Editing a nanobody against a bacterial CapD-like protein

The target is a bacterial polysaccharide biosynthesis protein, described as CapD-like domain-containing.

Target sequence: MLNNRNILITGGTGSFGKKFTEFILKKYSPERIIIFSRDEYKQSEMAKVFSPSEYPVRYFLGDIRDKDRLYRAFEGIDYVVHAAALKQVPALEYNL

Starting nanobody, numbered sequentially along the chain: EVQLVESGGGLVQAGGSLRLSCVASGITIENNWMAWYRQPPGNERDWVATIGKTITNYADSVKGRFTVSRDNAKNTLYLQMNSLEPEDTATYYCWDHFNRIWGQGTLVTVSS

Predicted complex (target, then binder):
């Protein structure tokens, strides 16, 4: 399902986003997980745990209202997870 | 220049064991997100196992039978395959995610 897939997680630096990222890494072999969020400090803290040099996790600093930034982040994405809106294992959106 | 070379494949009876090796040259594989894939005859490559710095992960079909490991001193990735079944017959490939490099493959044939 998520093996070899590019996954973007909006609002992914919160506690749910971090746990969901860990869940994907432990259950699947994703091509890339992109953490898209506004909070640079929270991204730097998360990167200490899920380093881009050790995990297929990348951090994009941006606001979903910034269309140019969002468009770049969506390039090549298979699934989008809206972590800020999810309380449980999320429903996945397919993004072509 | 940069290479991954698999070895250890061969013919084995069902229920048997093999250990595959993937030797890296031109790169250091320590802590890299690496994986084993296999391609059954006439089929596409299927994911088998992944090893990262602290995480190991397996496809359901091999869980409990296969173990991925890494020897950093030898710059080598291993796949220990136990309780082999005819469905495990495939060419096995080593993959380095960060360098995006495949090995040449090693053939495993499991006979009944």
């Amino acid at each position: 399902m998520l093996n070899n897939r590019n996954i973007l997680i909006t609002g992914g630096t919160g506690s749910f986003g971090k746990k969901f990222t860990e869940f994907i890494l432990k259950k699947y072999s994703p091509e890339r997980i992109i953490i898209f969020s506004r909070d640079e400090y929270k991204q730097s803290e998360m990167a200490k745990v899920f380093s881009p040099s050790e995990y297929p996790v990348r951090y994009f600093l941006g606001d979903i209202r910034d269309k140019d930034r969002l468009y770049r982040a969506f390039e090549g994405i298979d699934y989008v997870v809206h972590a800020a809106a999810l309380k449980q294992v999320p429903a996945l959106e397919y993004n072509l | 220049e940069v290479q991954l070379v698999e070895s250890g494949g061969g013919l084995v009876q069902a229920g048997g064991s093999l250990r595959l090796s993937c030797v890296a040259s031109g790169i250091t594989i320590e802590n890299n997100w690496m994986a084993w894939y296999r391609q059954p005859p006439g089929n596409e490559r299927d994911w088998v196992a992944t090893i990262g710095k602290t995480i190991t992960n397996y496809a359901d079909s091999v869980k409990g039978r296969f173990t991925v490991s890494r020897d950093n001193a030898k710059n080598t990735l291993y796949l220990q395959m136990n309780s082999l079944e005819p469905e495990d017959t495939a060419t096995y490939y080593c993959w380095d995610h960060f360098n995006r490099i495949w090995g040449q493959g090693t053939l495993v044939t499991v006979s009944s």

All structures and effects described here come from computation, and none has been measured in an experiment.

What does N57H/F98K/R100N do to the starting nanobody? The variant scores below this parent sequence and is dropped. In the parent, Asn57 in CDR2 hydrogen-bonds to the target backbone from Lys26 to Tyr28. In CDR3, Phe98 rests against target Ser53, Glu54 and Tyr55, and Arg100 forms a salt bridge with target Glu31. The variant cannot be placed reliably on the target, so which change matters most is unclear.

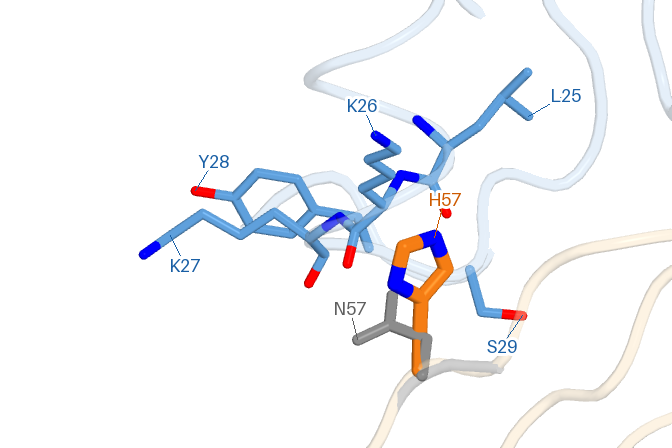
N57H overlaid on the parent pose near target Lys26 to Tyr28, with the old side chain gray, the new one orange and target residues blue. Only one of the repeated predictions is pictured each time, with dashes for its possible hydrogen bonds; some don't hold up in repeat predictions, and the text doesn't count them.

How does I55S/F98L fare? It is strongly disfavored by the calculation, which finds no dependable pose. Binder Ile55 normally lies against target Leu25, Lys26 and Tyr55. A small, polar serine would probably cover that largely nonpolar patch poorly, although its effect is not separated from that of Leu98.

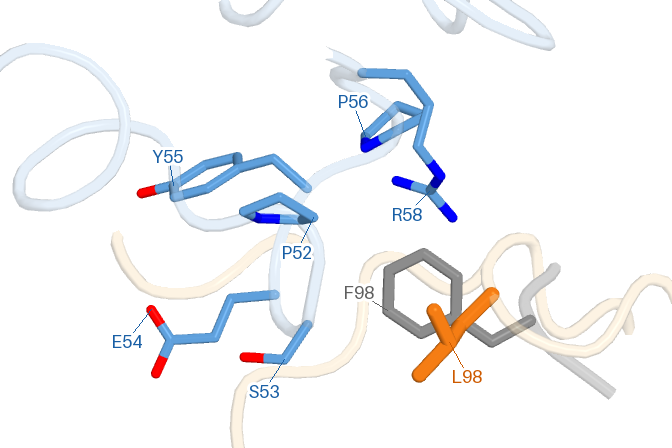
F98L beside target Ser53, Glu54 and Tyr55.

What about N31E/N57D/F98G? By the model, this variant is far less likely to bind, and its placement is uncertain. Binder Asn31 only grazes target Glu54, but a glutamate there could repel it. Aspartate at 57 lacks the amide that donates hydrogen bonds to the target backbone, and glycine at 98 has no side chain to pack. Any of these could contribute.

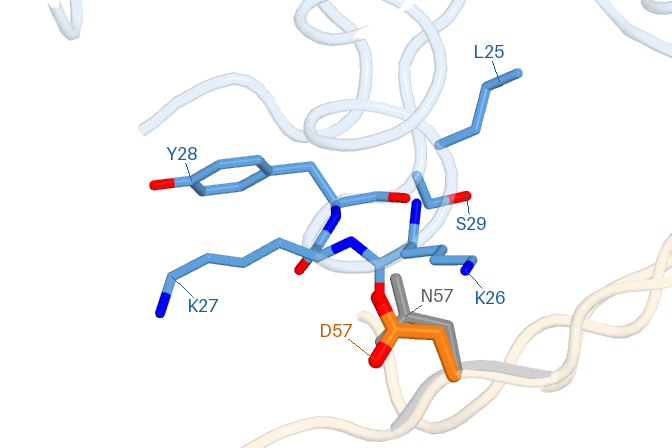
N57D overlaid on the parent pose beside target Leu25 to Ser29.

Does T50G/I55F/F98N change the picture? The modelled interaction gets weaker, with no clear pose. Glycine removes the hydroxyl through which binder Thr50 hydrogen-bonds to target Ser29, while the other edits reshape two hydrophobic contacts. The missing hydroxyl is a plausible cost, but it is not tested alone.

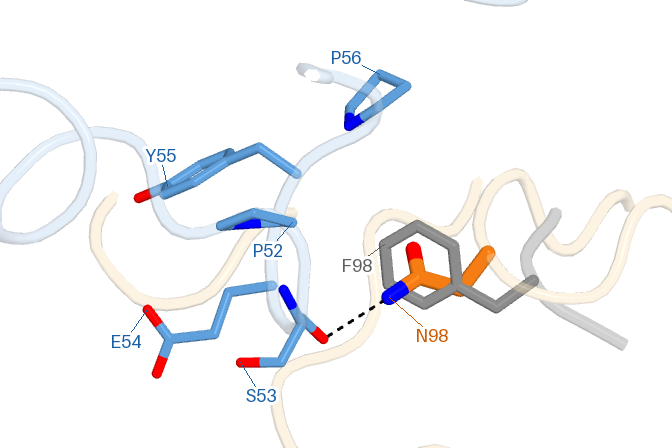
F98N beside the target loop from Pro52 to Pro56.

What happens with N31S/I55M? The pair is computed to be unfavorable. Serine shortens a side chain at the edge of target Glu54, and methionine replaces the branched Ile55 with a flexible chain next to target Leu25 and Lys26. Hydrophobic character alone may not suffice there, though without a trustworthy structure for the variant this remains a guess.

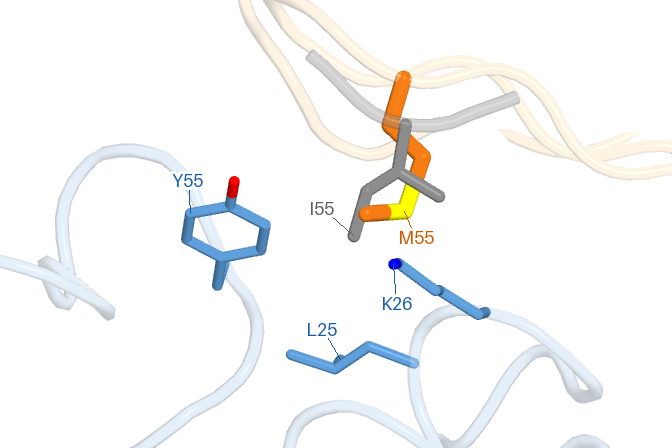
I55M among target Leu25, Lys26 and Tyr55.

How does the nanobody respond to W33T/H97Y/F98L? It scores far below the parent sequence and has no well-defined pose. In the parent, Trp33 in CDR1 spans target Leu25, Tyr55 and Pro56, while His97 touches Pro56 and hydrogen-bonds to the backbone of target Glu31. Threonine offers much less surface than tryptophan, a likely part of the loss, and tyrosine may not reproduce the histidine's bond.

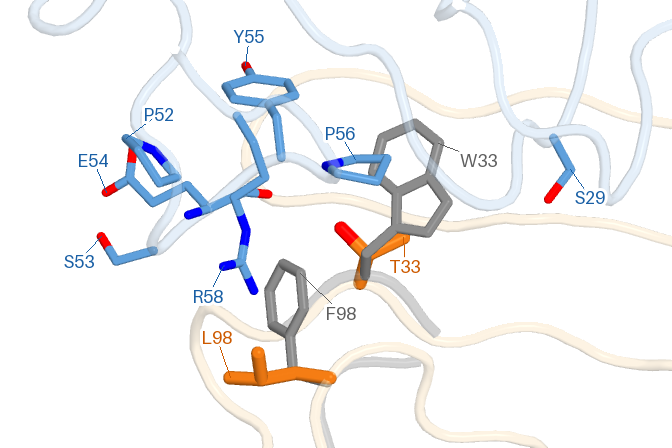
W33T and F98L overlaid on the parent pose near target Ser29 and Pro52 to Pro56.

And W33V/F98Y/R100Y? The modelled interaction gets much weaker, and the new contacts cannot be read with confidence. The binder gives up both the broad Trp33 ring and the charge that pairs with target Glu31. Both variants that shrink Trp33 do badly, which suggests the ring matters, although each carries other edits.

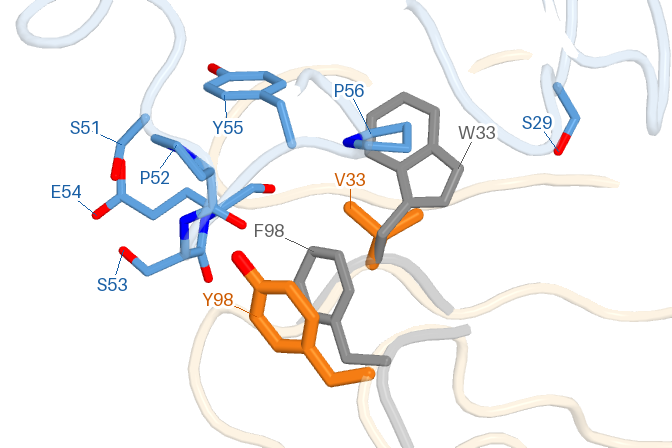
W33V and F98Y overlaid on the parent pose near target Ser29 and Ser51 to Pro56.

What is the effect of T54K/I55R? The calculation disfavors it and settles on no reliable pose. Binder Thr54 had hydrogen-bonded to target Tyr55, with Ile55 packed alongside. Arginine at 55 would bring a positive charge near target Lys26, a possible source of repulsion, but the result cannot be assigned to either edit.

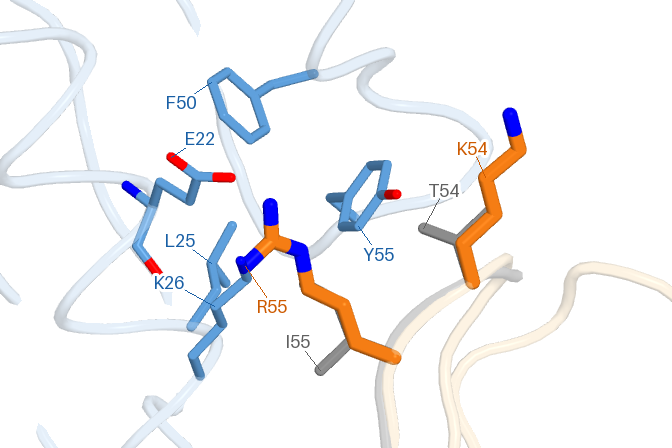
T54K and I55R overlaid on the parent pose near target Glu22, Leu25, Lys26 and Tyr55.

Where does K53S/R100K land? It scores about level with the parent sequence, which is kept. Binder Ser53 trades the lysine's salt bridge with target Glu54 for hydrogen bonds to Glu54 and Tyr55. Lys100 preserves the salt bridge to target Glu31 without the arginine's close approach to the like-charged target Arg32. The polar contacts seem to be exchanged at little net cost.

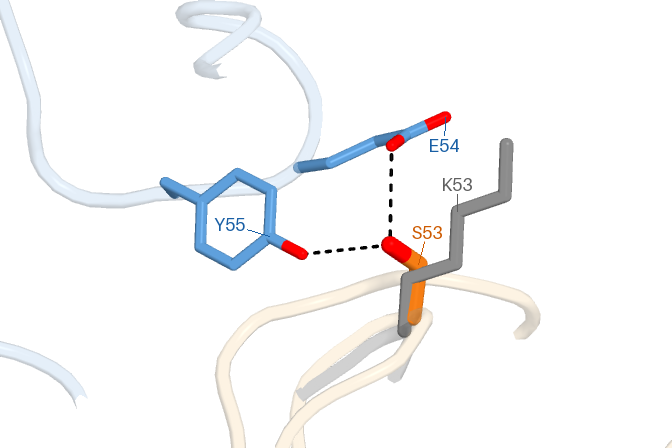
K53S beside target Glu54 and Tyr55.

What comes of T50S/F98L? The variant is more likely to bind, by the model, and becomes the parent sequence. Ser50 keeps the hydrogen bond to target Ser29 while shedding a methyl group. Leu98 packs only against target Glu54, a smaller footprint than phenylalanine had, and binder Asn57 loses its bond to the backbone of target Lys27. These contacts do not explain the gain. Leu98 also appeared in two strongly disfavored variants, so their other edits now look more responsible.

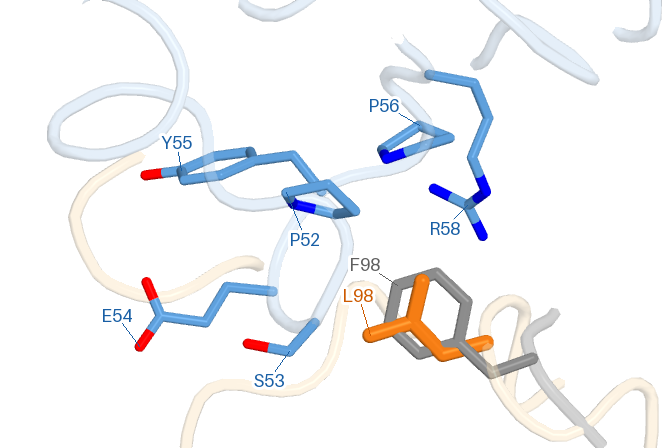
F98L against the target stretch from Pro52 to Pro56.

On this new parent, what does N31E/I55F do? It is computed to be highly unfavorable and yields no credible pose. Binder Asn31 now packs against target Glu54, so glutamate would put two acids side by side. Phenylalanine also changes the shape presented to target Leu25 and Lys26. Both variants with Glu31 in the binder fall steeply, which fits charge repulsion without proving it.

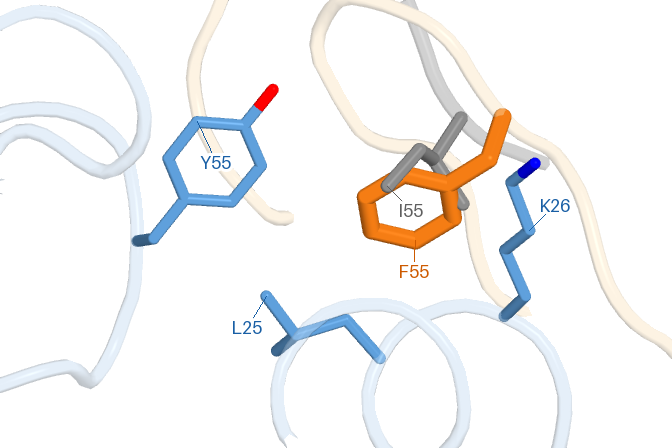
I55F next to target Leu25, Lys26 and Tyr55.

How about N32H/S50D/I55L? It scores far below the parent sequence, and its position on the target is unresolved. Binder Asn32 only brushes target Ser53 and Glu54, whereas Ser50 bonds to target Ser29 and Ile55 sits on Leu25 and Lys26. A charged aspartate may be a poor substitute for the small neutral hydroxyl, and leucine's different branching could add to the cost.

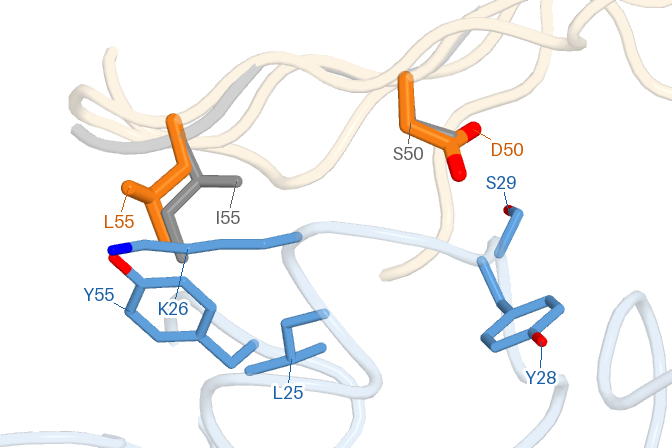
S50D and I55L overlaid on the parent pose near target Leu25, Lys26 and Ser29.

What follows from N32R/I55Y/N57V? The modelled interaction gets much stronger, and all three edits are carried forward. Binder Tyr55 lies against target Leu25, Lys26 and Tyr55 and adds a hydrogen bond to target Glu22. Val57 gives up the asparagine's backbone hydrogen bonds and instead packs along target Lys26 to Ser29. Arg32, like its predecessor, hardly reaches the target.

Nearby contacts shift too. Binder Trp33 gains packing with target Ser29 and Lys53 with Glu54, while Leu98 moves from target Glu54 to Ser53 and His97 stops packing against Glu31. Broader CDR2 packing is a reasonable explanation, but no single edit can take the credit.

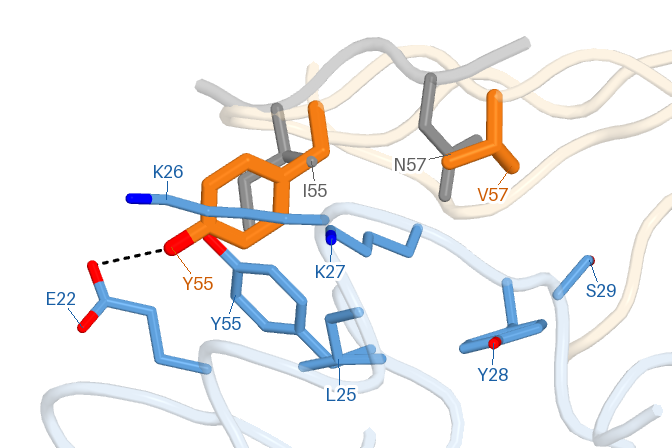
I55Y and N57V beside target Glu22, Leu25 to Ser29, and Tyr55.

Does N31S/Y55F make a difference? The computed result is essentially unchanged, and the parent sequence stays. Ser31 touches target Glu54 as asparagine did. Phe55 loses the hydrogen bond to target Glu22 but packs against it and against Leu25, Lys26 and Tyr55, suggesting that the ring matters more than the hydroxyl. Phenylalanine here was part of two earlier disfavored variants, so the accompanying residues appear to count.

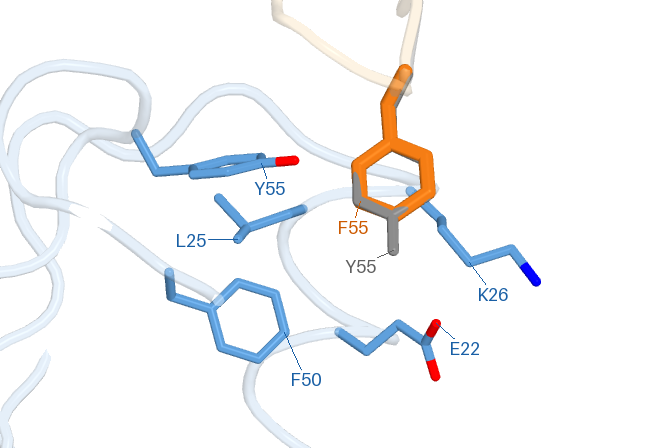
Y55F among target Glu22, Leu25, Lys26 and Tyr55.

What does the calculation make of S50A/K53R? It strongly disfavors the pair. Ala50 cannot hydrogen-bond to target Ser29 and is left with only a faint contact. Arg53 keeps the salt bridge to target Glu54 and the contact with Tyr55, but no longer packs against Glu54. A new backbone hydrogen bond between binder Trp33 and target Glu54 evidently does not compensate. The lost hydroxyl is a likely cause, possibly along with the bulkier arginine.

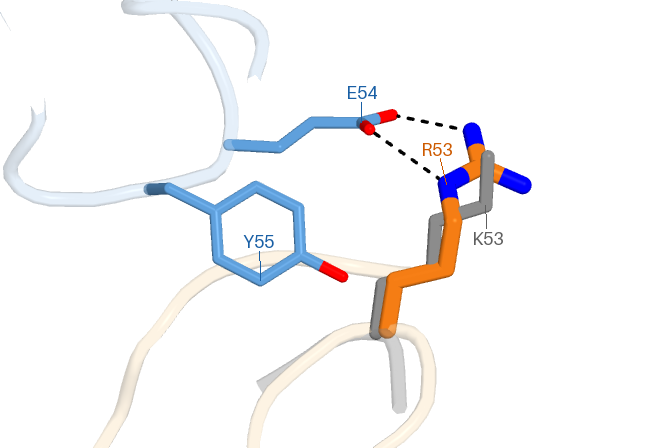
K53R next to target Glu54 and Tyr55.

How does T54K/N99R compare? It scores above the parent sequence and takes its place. Lys54 loses the threonine's hydrogen bond to target Tyr55 and only skims that residue, while binder position 99 has no lasting target contact before or after. The contacts offer no explanation. Added positive charge might attract acidic target residues from a distance, but that is speculation.

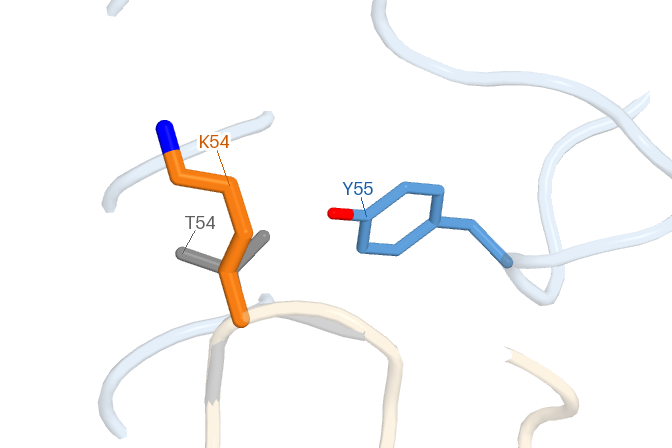
T54K beside target Tyr55.

What happens with R32Y/Y55V? By the model, the variant is much less likely to bind, and no convincing pose emerges. Binder Arg32 had only a glancing contact with target Ser53 and Glu54. Valine at 55, however, removes the ring that covers target Leu25, Lys26 and Tyr55, along with the bond to Glu22, making it the more probable cause.

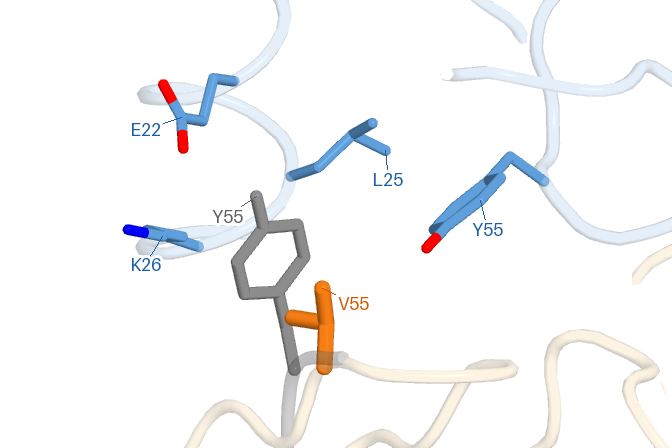
Y55V near target Glu22, Leu25, Lys26 and Tyr55.

And what of N31V/S50A? The modelled interaction gets weaker, so neither edit is kept. Val31 still packs against target Glu54, while Ala50 again loses the hydrogen bond to target Ser29. Every variant without a hydroxyl at binder position 50 is disfavored, which points to that bond even though it is never removed alone.

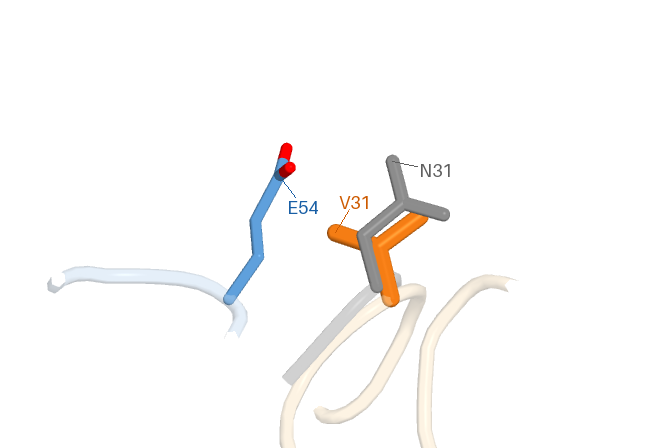
N31V beside target Glu54.

The best design overall carries N32R/T50S/T54K/I55Y/N57V/F98L/N99R. It scores far above the starting nanobody, and its interface is predicted with confidence.

Final sequence: EVQLVESGGGLVQAGGSLRLSCVASGITIENRWMAWYRQPPGNERDWVASIGKKYTVYADSVKGRFTVSRDNAKNTLYLQMNSLEPEDTATYYCWDHLRRIWGQGTLVTVSS

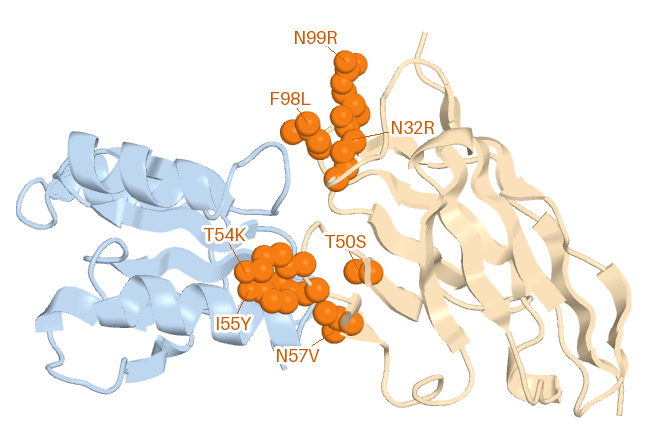
The whole final complex, with the target pale blue, the binder pale orange and side chains that differ from the start as orange spheres.

For this target, the predictions favor a binder that covers the patch around target Leu25, Lys26, Tyr55 and Pro56 with large rings. That means tryptophan at binder position 33 and an aromatic at 55, where tyrosine and phenylalanine appear comparable once Val57 lies along target Lys27 and Tyr28. Leucine suffices at binder position 98. Framework Tyr37 and Trp47, never edited, add contacts with target Asn4 and with Asn3 and Ser29, respectively.

Around that packing, the predictions favor a small hydroxyl side chain at binder position 50 for target Ser29, His97 against the backbone of target Glu31, and a positive residue at 100 for that glutamate's charge. Lysine at binder position 53 pairs with target Glu54, and serine appears tolerated there. Arg32, Lys54 and Arg99 come with favored variants but have no clear contact role.

The changes to avoid, all inferred from edits made in combination, are shrinking Trp33, removing the hydroxyl at 50, placing a small or charged side chain at 55, and putting an acid at binder position 31 next to target Glu54.